# Editing an antibody against a plant glutathione S-transferase

The starting design is an antibody Fv whose heavy chain loops do most of the touching, with the light chain alongside. Its target is a glutathione S-transferase from Petrosaviidae, possibly just one domain of it.

Target: MADVMLLDFWASPFGQRCRIALAEKGVAYEYSEQNLEQKSELLLRSNPVHKKIPVLLHGGRPVCESLIILTYIDEAWPEMMPLLPRDPYARAQARFWANYIDNKVYTMEPRFIKTTEKRTKPCRFNVPQS

Starting design: VH: QVQLQQPGAELVKPGASVKLSCKASGYGATEGLMHWVKQRPGRGLEWIGRILLNYGDTAYNEKFKSKATLTVDKPSSTAYMALSSLTSADSAVYYCARPQPLGYGGLDYWGQGTTLTVSS VL: QAVVTQESALTTSPGETVTLTCRSSTGAVTRANGANWVQEKPDHLFTGLIGGTSKRAPGVPARFSGSLIGDKAALTITGGQTEDEAIYFCALYHNKEKVFGGGTKLTVL

Here is the predicted structure of the unmutated complex.
Amino acid sequence: MADVMLLDFWASPFGQRCRIALAEKGVAYEYSEQNLEQKSELLLRSNPVHKKIPVLLHGGRPVCESLIILTYIDEAWPEMMPLLPRDPYARAQARFWANYIDNKVYTMEPRFIKTTEKRTKPCRFNVPQS
Amino acid sequence: QVQLQQPGAELVKPGASVKLSCKASGYGATEGLMHWVKQRPGRGLEWIGRILLNYGDTAYNEKFKSKATLTVDKPSSTAYMALSSLTSADSAVYYCARPQPLGYGGLDYWGQGTTLTVSS
Amino acid sequence: QAVVTQESALTTSPGETVTLTCRSSTGAVTRANGANWVQEKPDHLFTGLIGGTSKRAPGVPARFSGSLIGDKAALTITGGQTEDEAIYFCALYHNKEKVFGGGTKLTVL
Repeated sequence: MADVMLLDFWASPFGQRCRIALAEKGVAYEYSEQNLEQKSELLLRSNPVHKKIPVLLHGGRPVCESLIILTYIDEAWPEMMPLLPRDPYARAQARFWANYIDNKVYTMEPRFIKTTEKRTKPCRFNVPQS
Repeated sequence: QVQLQQPGAELVKPGASVKLSCKASGYGATEGLMHWVKQRPGRGLEWIGRILLNYGDTAYNEKFKSKATLTVDKPSSTAYMALSSLTSADSAVYYCARPQPLGYGGLDYWGQGTTLTVSS
Repeated sequence: QAVVTQESALTTSPGETVTLTCRSSTGAVTRANGANWVQEKPDHLFTGLIGGTSKRAPGVPARFSGSLIGDKAALTITGGQTEDEAIYFCALYHNKEKVFGGGTKLTVL
């Protein structure tokens, strides 16, 4: 069954968001762990603009950016429990706060994330530091 | 509606190789997954592997990793399965199958199958 | 390594409801296994019935439904017809591989 594939990285919170959404919808998918230091041809061809994970491949067609992927999952599998409210105003508010978190925590902090990684343990591969 | 066309039969000698074809037509014929399945009389079905038609990405059943090679030629909308070092155990009917485009998964559409006979 | 097990044969009558099951040797079947059901009629005529555990393929009659029952995937034929006499295979996705069951021969008397 892998009509659905998720190109992902195990430690990514953006990828985790997609993994949780697929699980909540009961969608079977092929998980594809990506090496972010040596990006695969599959990743580069499916997300040529940003070359980043996560990427959802549905029927071979890529959907990029985790919040866009969440909206896609909600719309593609509508008969399962909704991920977002159906009321237009409530839906807009949910998307606003999700985007706010991304801009304030992850995007606004790319410099801090890079600096923190230099000052703390490298975490690219899940190996405990001792 | 997707249609999958396979040759009806192939006759080959032991030790040879063969390249089985599956020509797809219809909406989305060159997108999504194409699966390959082996059927021997009275032995049920075995999944060989799948190819992502868009990009050529493959995954195989461990049993078939050294036997089968999946490729796609997008201009002709044709998927191929090459089988190497043929023996009598490779005599079977081989099918291509795929989900409907942008569907919920499944093996919705099947080719008619190619009967491969490996005989001296 | 996963083994997928189905009943070898079942018998039903026109108008009756019959349930075919599909068990995995690795544990309970869940939606993550994306159960597929396919029908084989003579002469090697394969038709997809169910994908993603419960989604009917296009054109498949409503009497066919897919579900999870206990630890197994299930295909239920509600109000079976003589034309439903066939061999039914399930397939489960596990660890990047799809594994077929042995098939169930359904006889409709």

Numbering runs sequentially along each chain, without an antibody scheme. The first heavy loop, CDR-H1, meets target D3, G59 and R61. CDR-H2 lies against the helix carrying target L42, R45 and S46, while CDR-H3 stretches from target D3 to W77. The light chain reaches target M1, G26, E30 and E79.

Every structure and effect here is computed, not measured. Each trial edits the best design so far, called the baseline.

1. Would heavy P99->L with light G34->R change predicted binding? The proline rests against target D3, and the glycine grazes target M1 and A28. Yes, the variant is predicted to bind far more weakly, and the baseline stays. It has no reliable placement on the target. Larger side chains may crowd the target's N-terminus, but neither edit can be blamed separately.

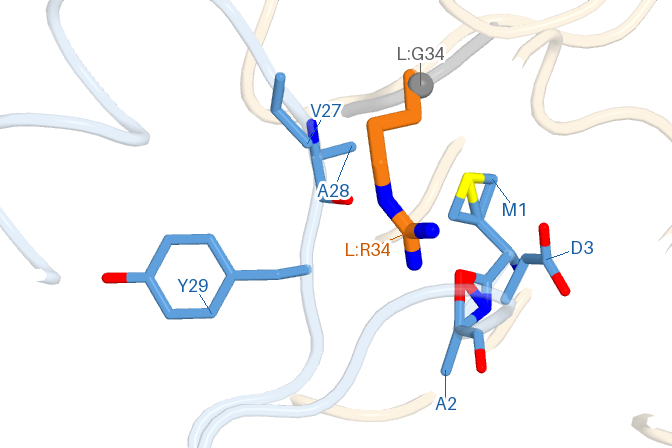
Light G34->R laid onto the earlier pose, with the old side chain gray, the new one orange, and target residues including M1, D3 and A28 blue. Here and below, any dashes link polar atoms that lie close in one sampled model; the text follows the consensus of the predictions, so the two can differ.

2. Does light G34->A with light Y93->A compromise predicted binding? The glycine skims target M1 and A28, while the tyrosine lies against target M1 and E30. No, the prediction roughly matches the baseline, so neither edit is kept. Light A34 grazes target A28, and light A93 still meets target M1. Light R31 leaves target G26, but light K96 picks up target E30, perhaps compensating for the missing ring.

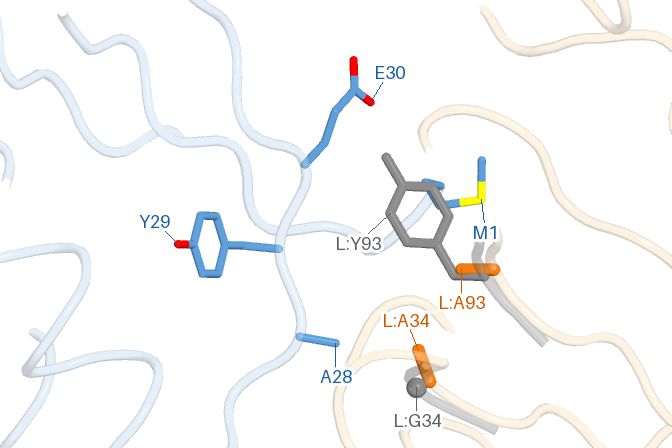
Light Y93->A and G34->A with target M1, A28, Y29 and E30.

3. Where does light R31->K, at an arginine touching target G26, stand against the baseline? It comes out about level in predicted binding and is not adopted. Lysine keeps the same contact, suggesting that either long, positive side chain serves here.

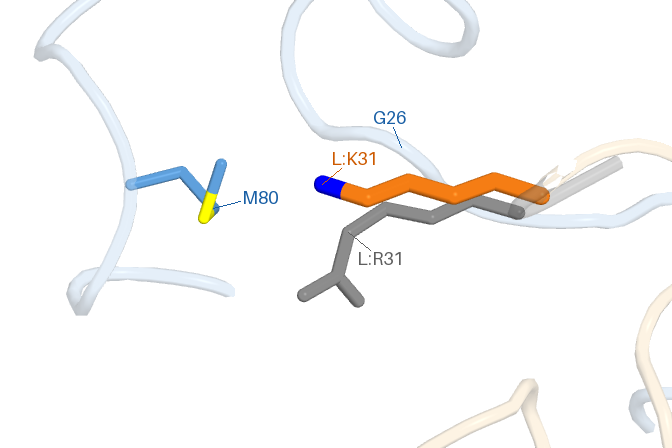
Light R31->K with target G26 and M80.

4. If we make heavy Y104->R, replacing a ring that leans on target W77, do we lose predicted affinity? No, predicted affinity rises, and this becomes the baseline. Arginine keeps that contact, hydrogen bonds to the backbone of target A76 and forms a salt bridge with target E79, which light K55 gives up. Heavy L33 and R50 also reach target M1. Arginine probably suits this spot because its stem can lie against tryptophan while its charged tip finds polar partners.

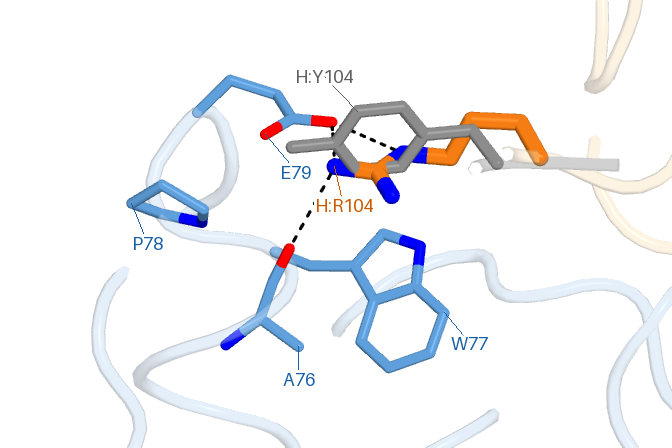
Heavy Y104->R with target A76, W77, P78 and E79.

5. Would heavy G32->T alter predicted binding? The glycine makes a backbone-to-backbone hydrogen bond with target G59. Yes, modelled binding is far weaker, and the edit is dropped. Threonine only brushes target G59, heavy Y27 and E31 lose their polar links to target R61, and heavy K74 sits near the like charge of target R45. A branched side chain probably prevents the close approach that glycine allows.

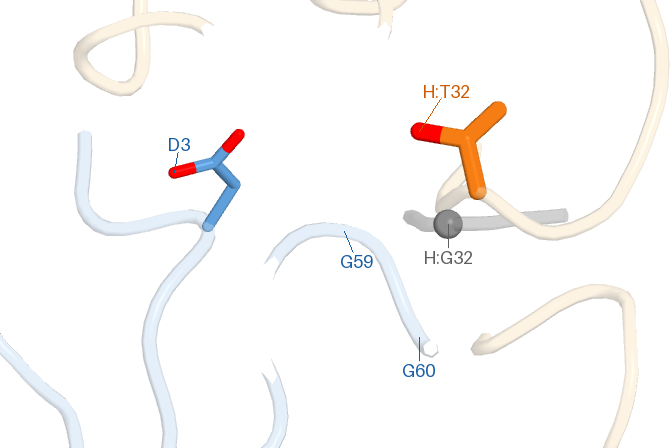
Heavy G32->T with target D3, G59 and G60.

6. Does heavy L102->K, at a leucine nestled against target H58 and R61, compromise predicted binding? Yes, the prediction worsens, so leucine stays. Lysine finds no lasting contact with the target. Its positive charge is probably unwelcome beside target R61, where a nonpolar side chain can settle.

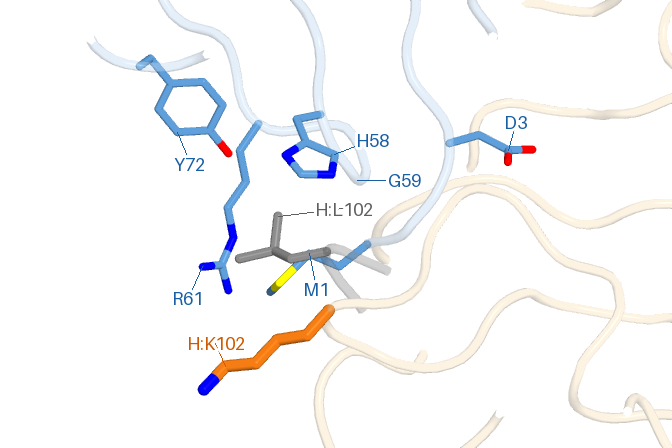
Heavy L102->K with target residues including D3, H58 and R61.

7. Where does heavy P101->L stand, given that the proline has no consistent target contact? It is ahead in predicted binding and becomes the baseline. Leucine lies against target G59. Heavy Y55 gains a hydrogen bond to the backbone of target G60, as does light N36 to that of target M1. The added surface may help, and removing proline's constraint may let the loop settle.

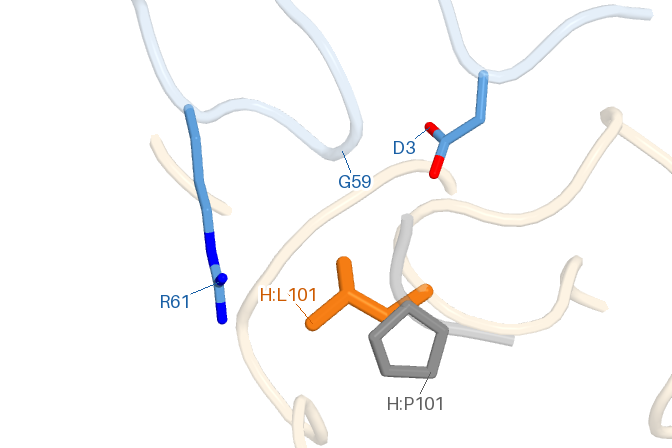
Heavy P101->L with target D3, G59 and R61.

8. If we make heavy N54->L and heavy G105->Y, do we lose predicted affinity? The asparagine touches target G60 and hydrogen bonds to its backbone, while the glycine skims target M1, A2 and D3. Yes, predicted affinity falls steeply, and both edits are discarded. No dependable bound arrangement emerges. Leucine cannot make the side-chain hydrogen bond and tyrosine may not fit, so either could be responsible.

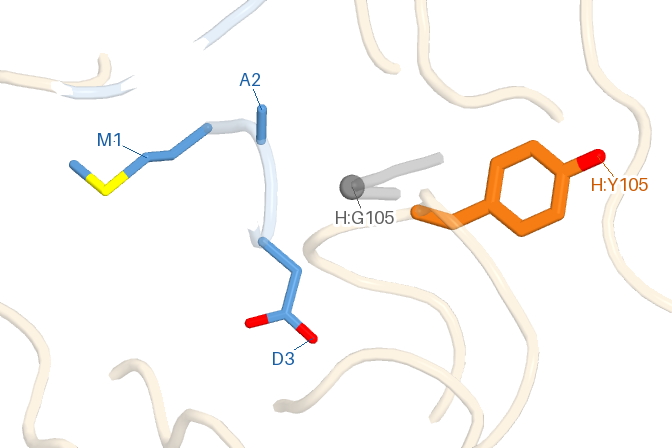
Heavy G105->Y laid onto the earlier pose, with target M1, A2 and D3.

9. Would heavy E31->L, at a glutamate salt-bridged to target R61, change predicted binding? Yes, it is expected to be far weaker, so glutamate stays. Leucine only grazes target G59 and R61. Heavy L102 also loses target R61, and the hydrogen bonds gained in trial 7 disappear. The charge pair seems to position the arginine and steady the surrounding interface.

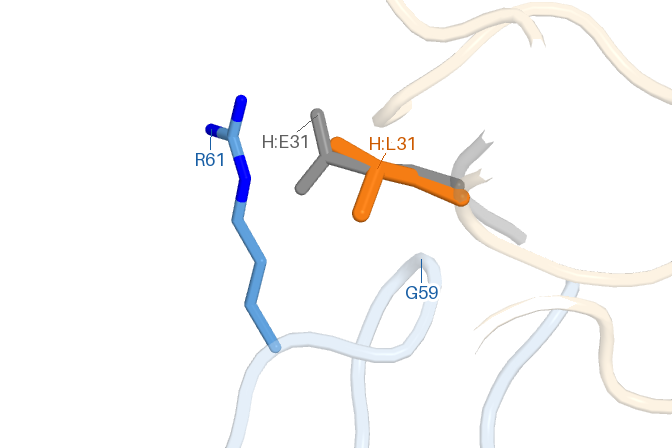
Heavy E31->L with target G59 and R61.

10. Does heavy L101->F with heavy G105->K compromise predicted binding? The leucine rests on target G59, and the glycine lightly contacts target M1, A2 and D3. Yes, the prediction is much worse, and the baseline holds. The variant cannot be placed with any certainty. Together with trial 8, this suggests little room at heavy 105, though neither trial isolates that position and phenylalanine may contribute.

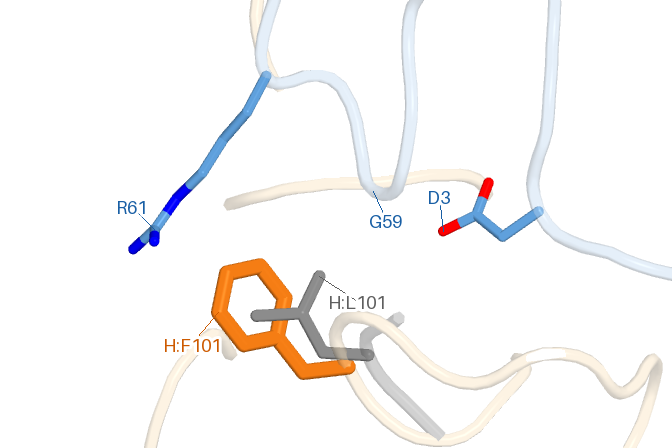
Heavy L101->F with target D3, G59 and R61.

11. Where does light G34->Y, at a glycine just reaching target A28, stand against the baseline? It falls far behind in predicted binding and is set aside. Tyrosine presses against target A2 and A28, but light R31 loses target G26 and light Y93 loses target E30. The ring may wedge its neighbors away. A size limit would also fit the paired trials, in which the alanine variant holds level and the arginine variant does not.

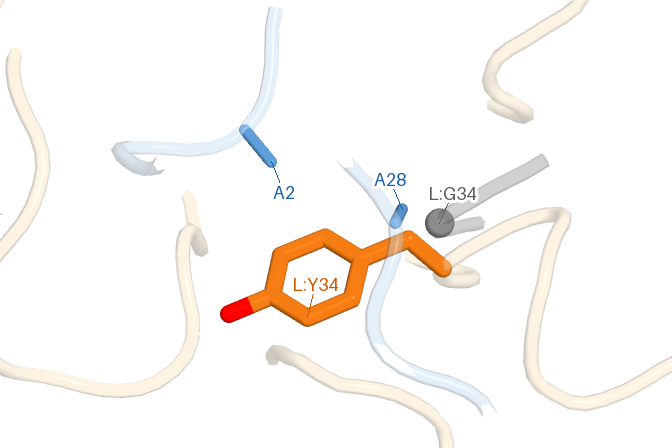
Light G34->Y with target A2 and A28.

12. If we make heavy R104->E, do we lose predicted affinity? The arginine engages target A76, W77 and E79. Yes, computed affinity falls, and arginine is retained. Glutamate still touches target W77 and even hydrogen bonds to it, but puts a negative charge near target E79. The hydrogen bonds from trial 7 are lost too. Repulsion is a likely cause, consistent with arginine outdoing neutral tyrosine here.

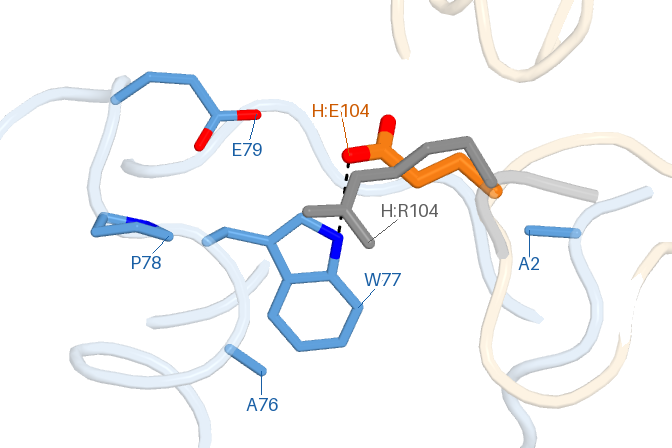
Heavy R104->E with target residues including A76, W77 and E79.

13. Would heavy Y55->D make a difference to predicted binding? The tyrosine lies across target L42, R45 and S46, hydrogen bonding through its own backbone to target R45 and also to the backbone of target G60. Yes, modelled binding is far weaker, and tyrosine remains. There is no trustworthy pose to inspect, but a short, charged aspartate probably cannot cover the helix as the ring does.

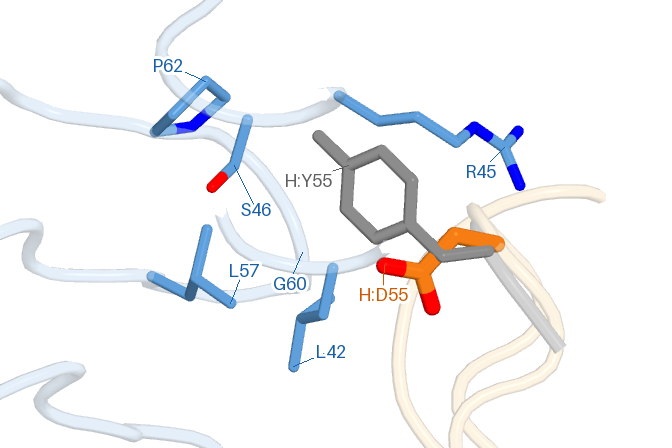
Heavy Y55->D laid onto the earlier pose, with target residues including L42, R45, S46 and G60.

14. Does heavy G103->V, at a glycine that only brushes target H58, compromise predicted binding? Yes, predicted binding suffers greatly, and the edit is dropped. Valine brushes the same residue, so its own contacts do not explain the result. Elsewhere, heavy L102 loses target H58, heavy H35 loses target M1, and heavy Y55 loses its hydrogen bond to target G60. The loop may need a backbone shape that valine resists.

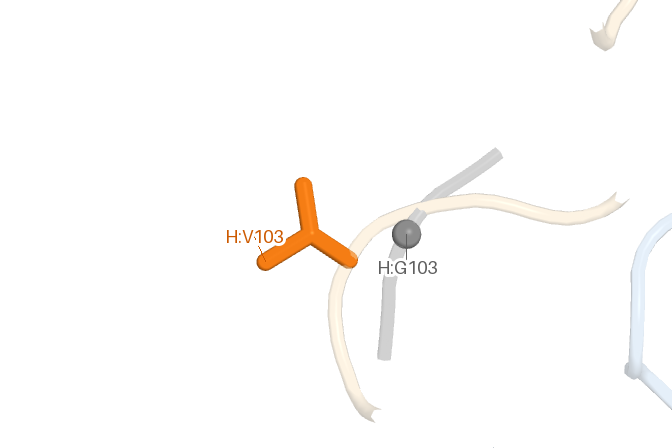
Heavy G103->V, with no target residue close enough to be drawn.

15. Where does heavy L33->F with light Y93->P stand against the baseline? The leucine touches target D3 and hydrogen bonds to it through its backbone, while the tyrosine meets target M1 and E30. The pair is ahead in predicted binding, and both edits are kept. Phenylalanine spreads over target A2, D3 and M5, proline only grazes target M1, and light R31 loses a contact with target M80. Broader aromatic packing is a plausible reason, but the edits' contributions cannot be separated.

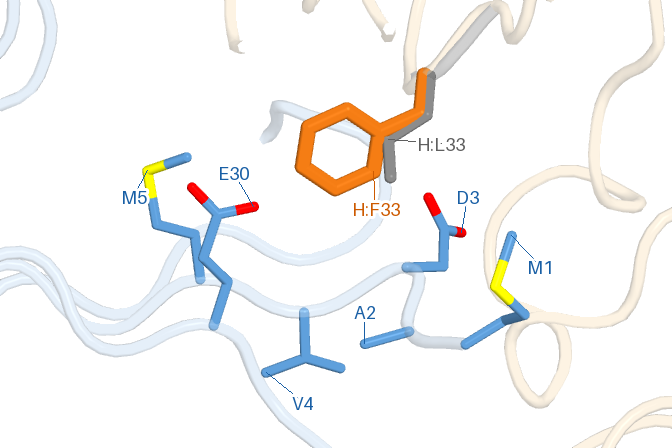
Heavy L33->F with target residues including A2, D3 and M5.

The best design overall carries heavy L33->F, P101->L and Y104->R, plus light Y93->P. It is predicted to bind far better than the start, with a confidently modelled interface.

Final design: VH: QVQLQQPGAELVKPGASVKLSCKASGYGATEGFMHWVKQRPGRGLEWIGRILLNYGDTAYNEKFKSKATLTVDKPSSTAYMALSSLTSADSAVYYCARPQLLGRGGLDYWGQGTTLTVSS VL: QAVVTQESALTTSPGETVTLTCRSSTGAVTRANGANWVQEKPDHLFTGLIGGTSKRAPGVPARFSGSLIGDKAALTITGGQTEDEAIYFCALPHNKEKVFGGGTKLTVL

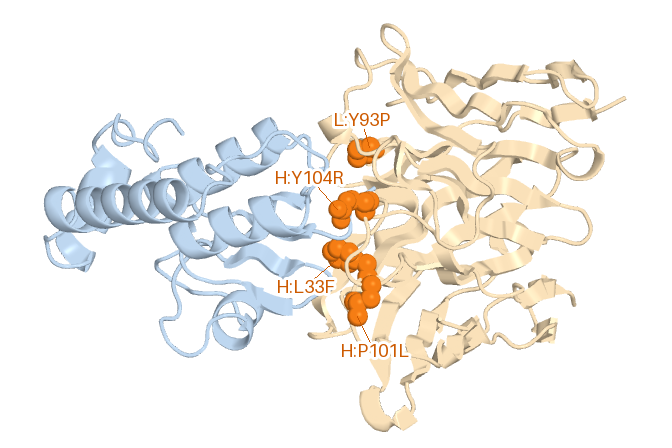
The whole final complex, with the target pale blue, the binder pale orange and side chains that differ from the start as orange spheres.

So what does this target want from a binder? The predictions favor a close heavy chain fit around the turn from target H58 to R61. That means an acidic side chain at heavy 31 to pair with target R61, glycine at heavy 32 for the backbone approach to target G59, and leucines at heavy 101 and 102 for nonpolar contact.

Around that turn, they favor tyrosine at heavy 55 across target L42, R45 and S46, and arginine at heavy 104 beside target W77 and E79. Phenylalanine at heavy 33 appears to suit the target's N-terminal stretch, although it is only tested in a pair. Light 31 accepts lysine, and light 93 does not seem to need its ring.

The predictions argue against positive charge at heavy 102, negative charge at heavy 55 or 104, and branched or bulky replacements for the glycines at heavy 32, heavy 103 and light 34. With less certainty, they favor keeping heavy 105 small as well. Even a glycine that hardly meets the target may have no room to grow.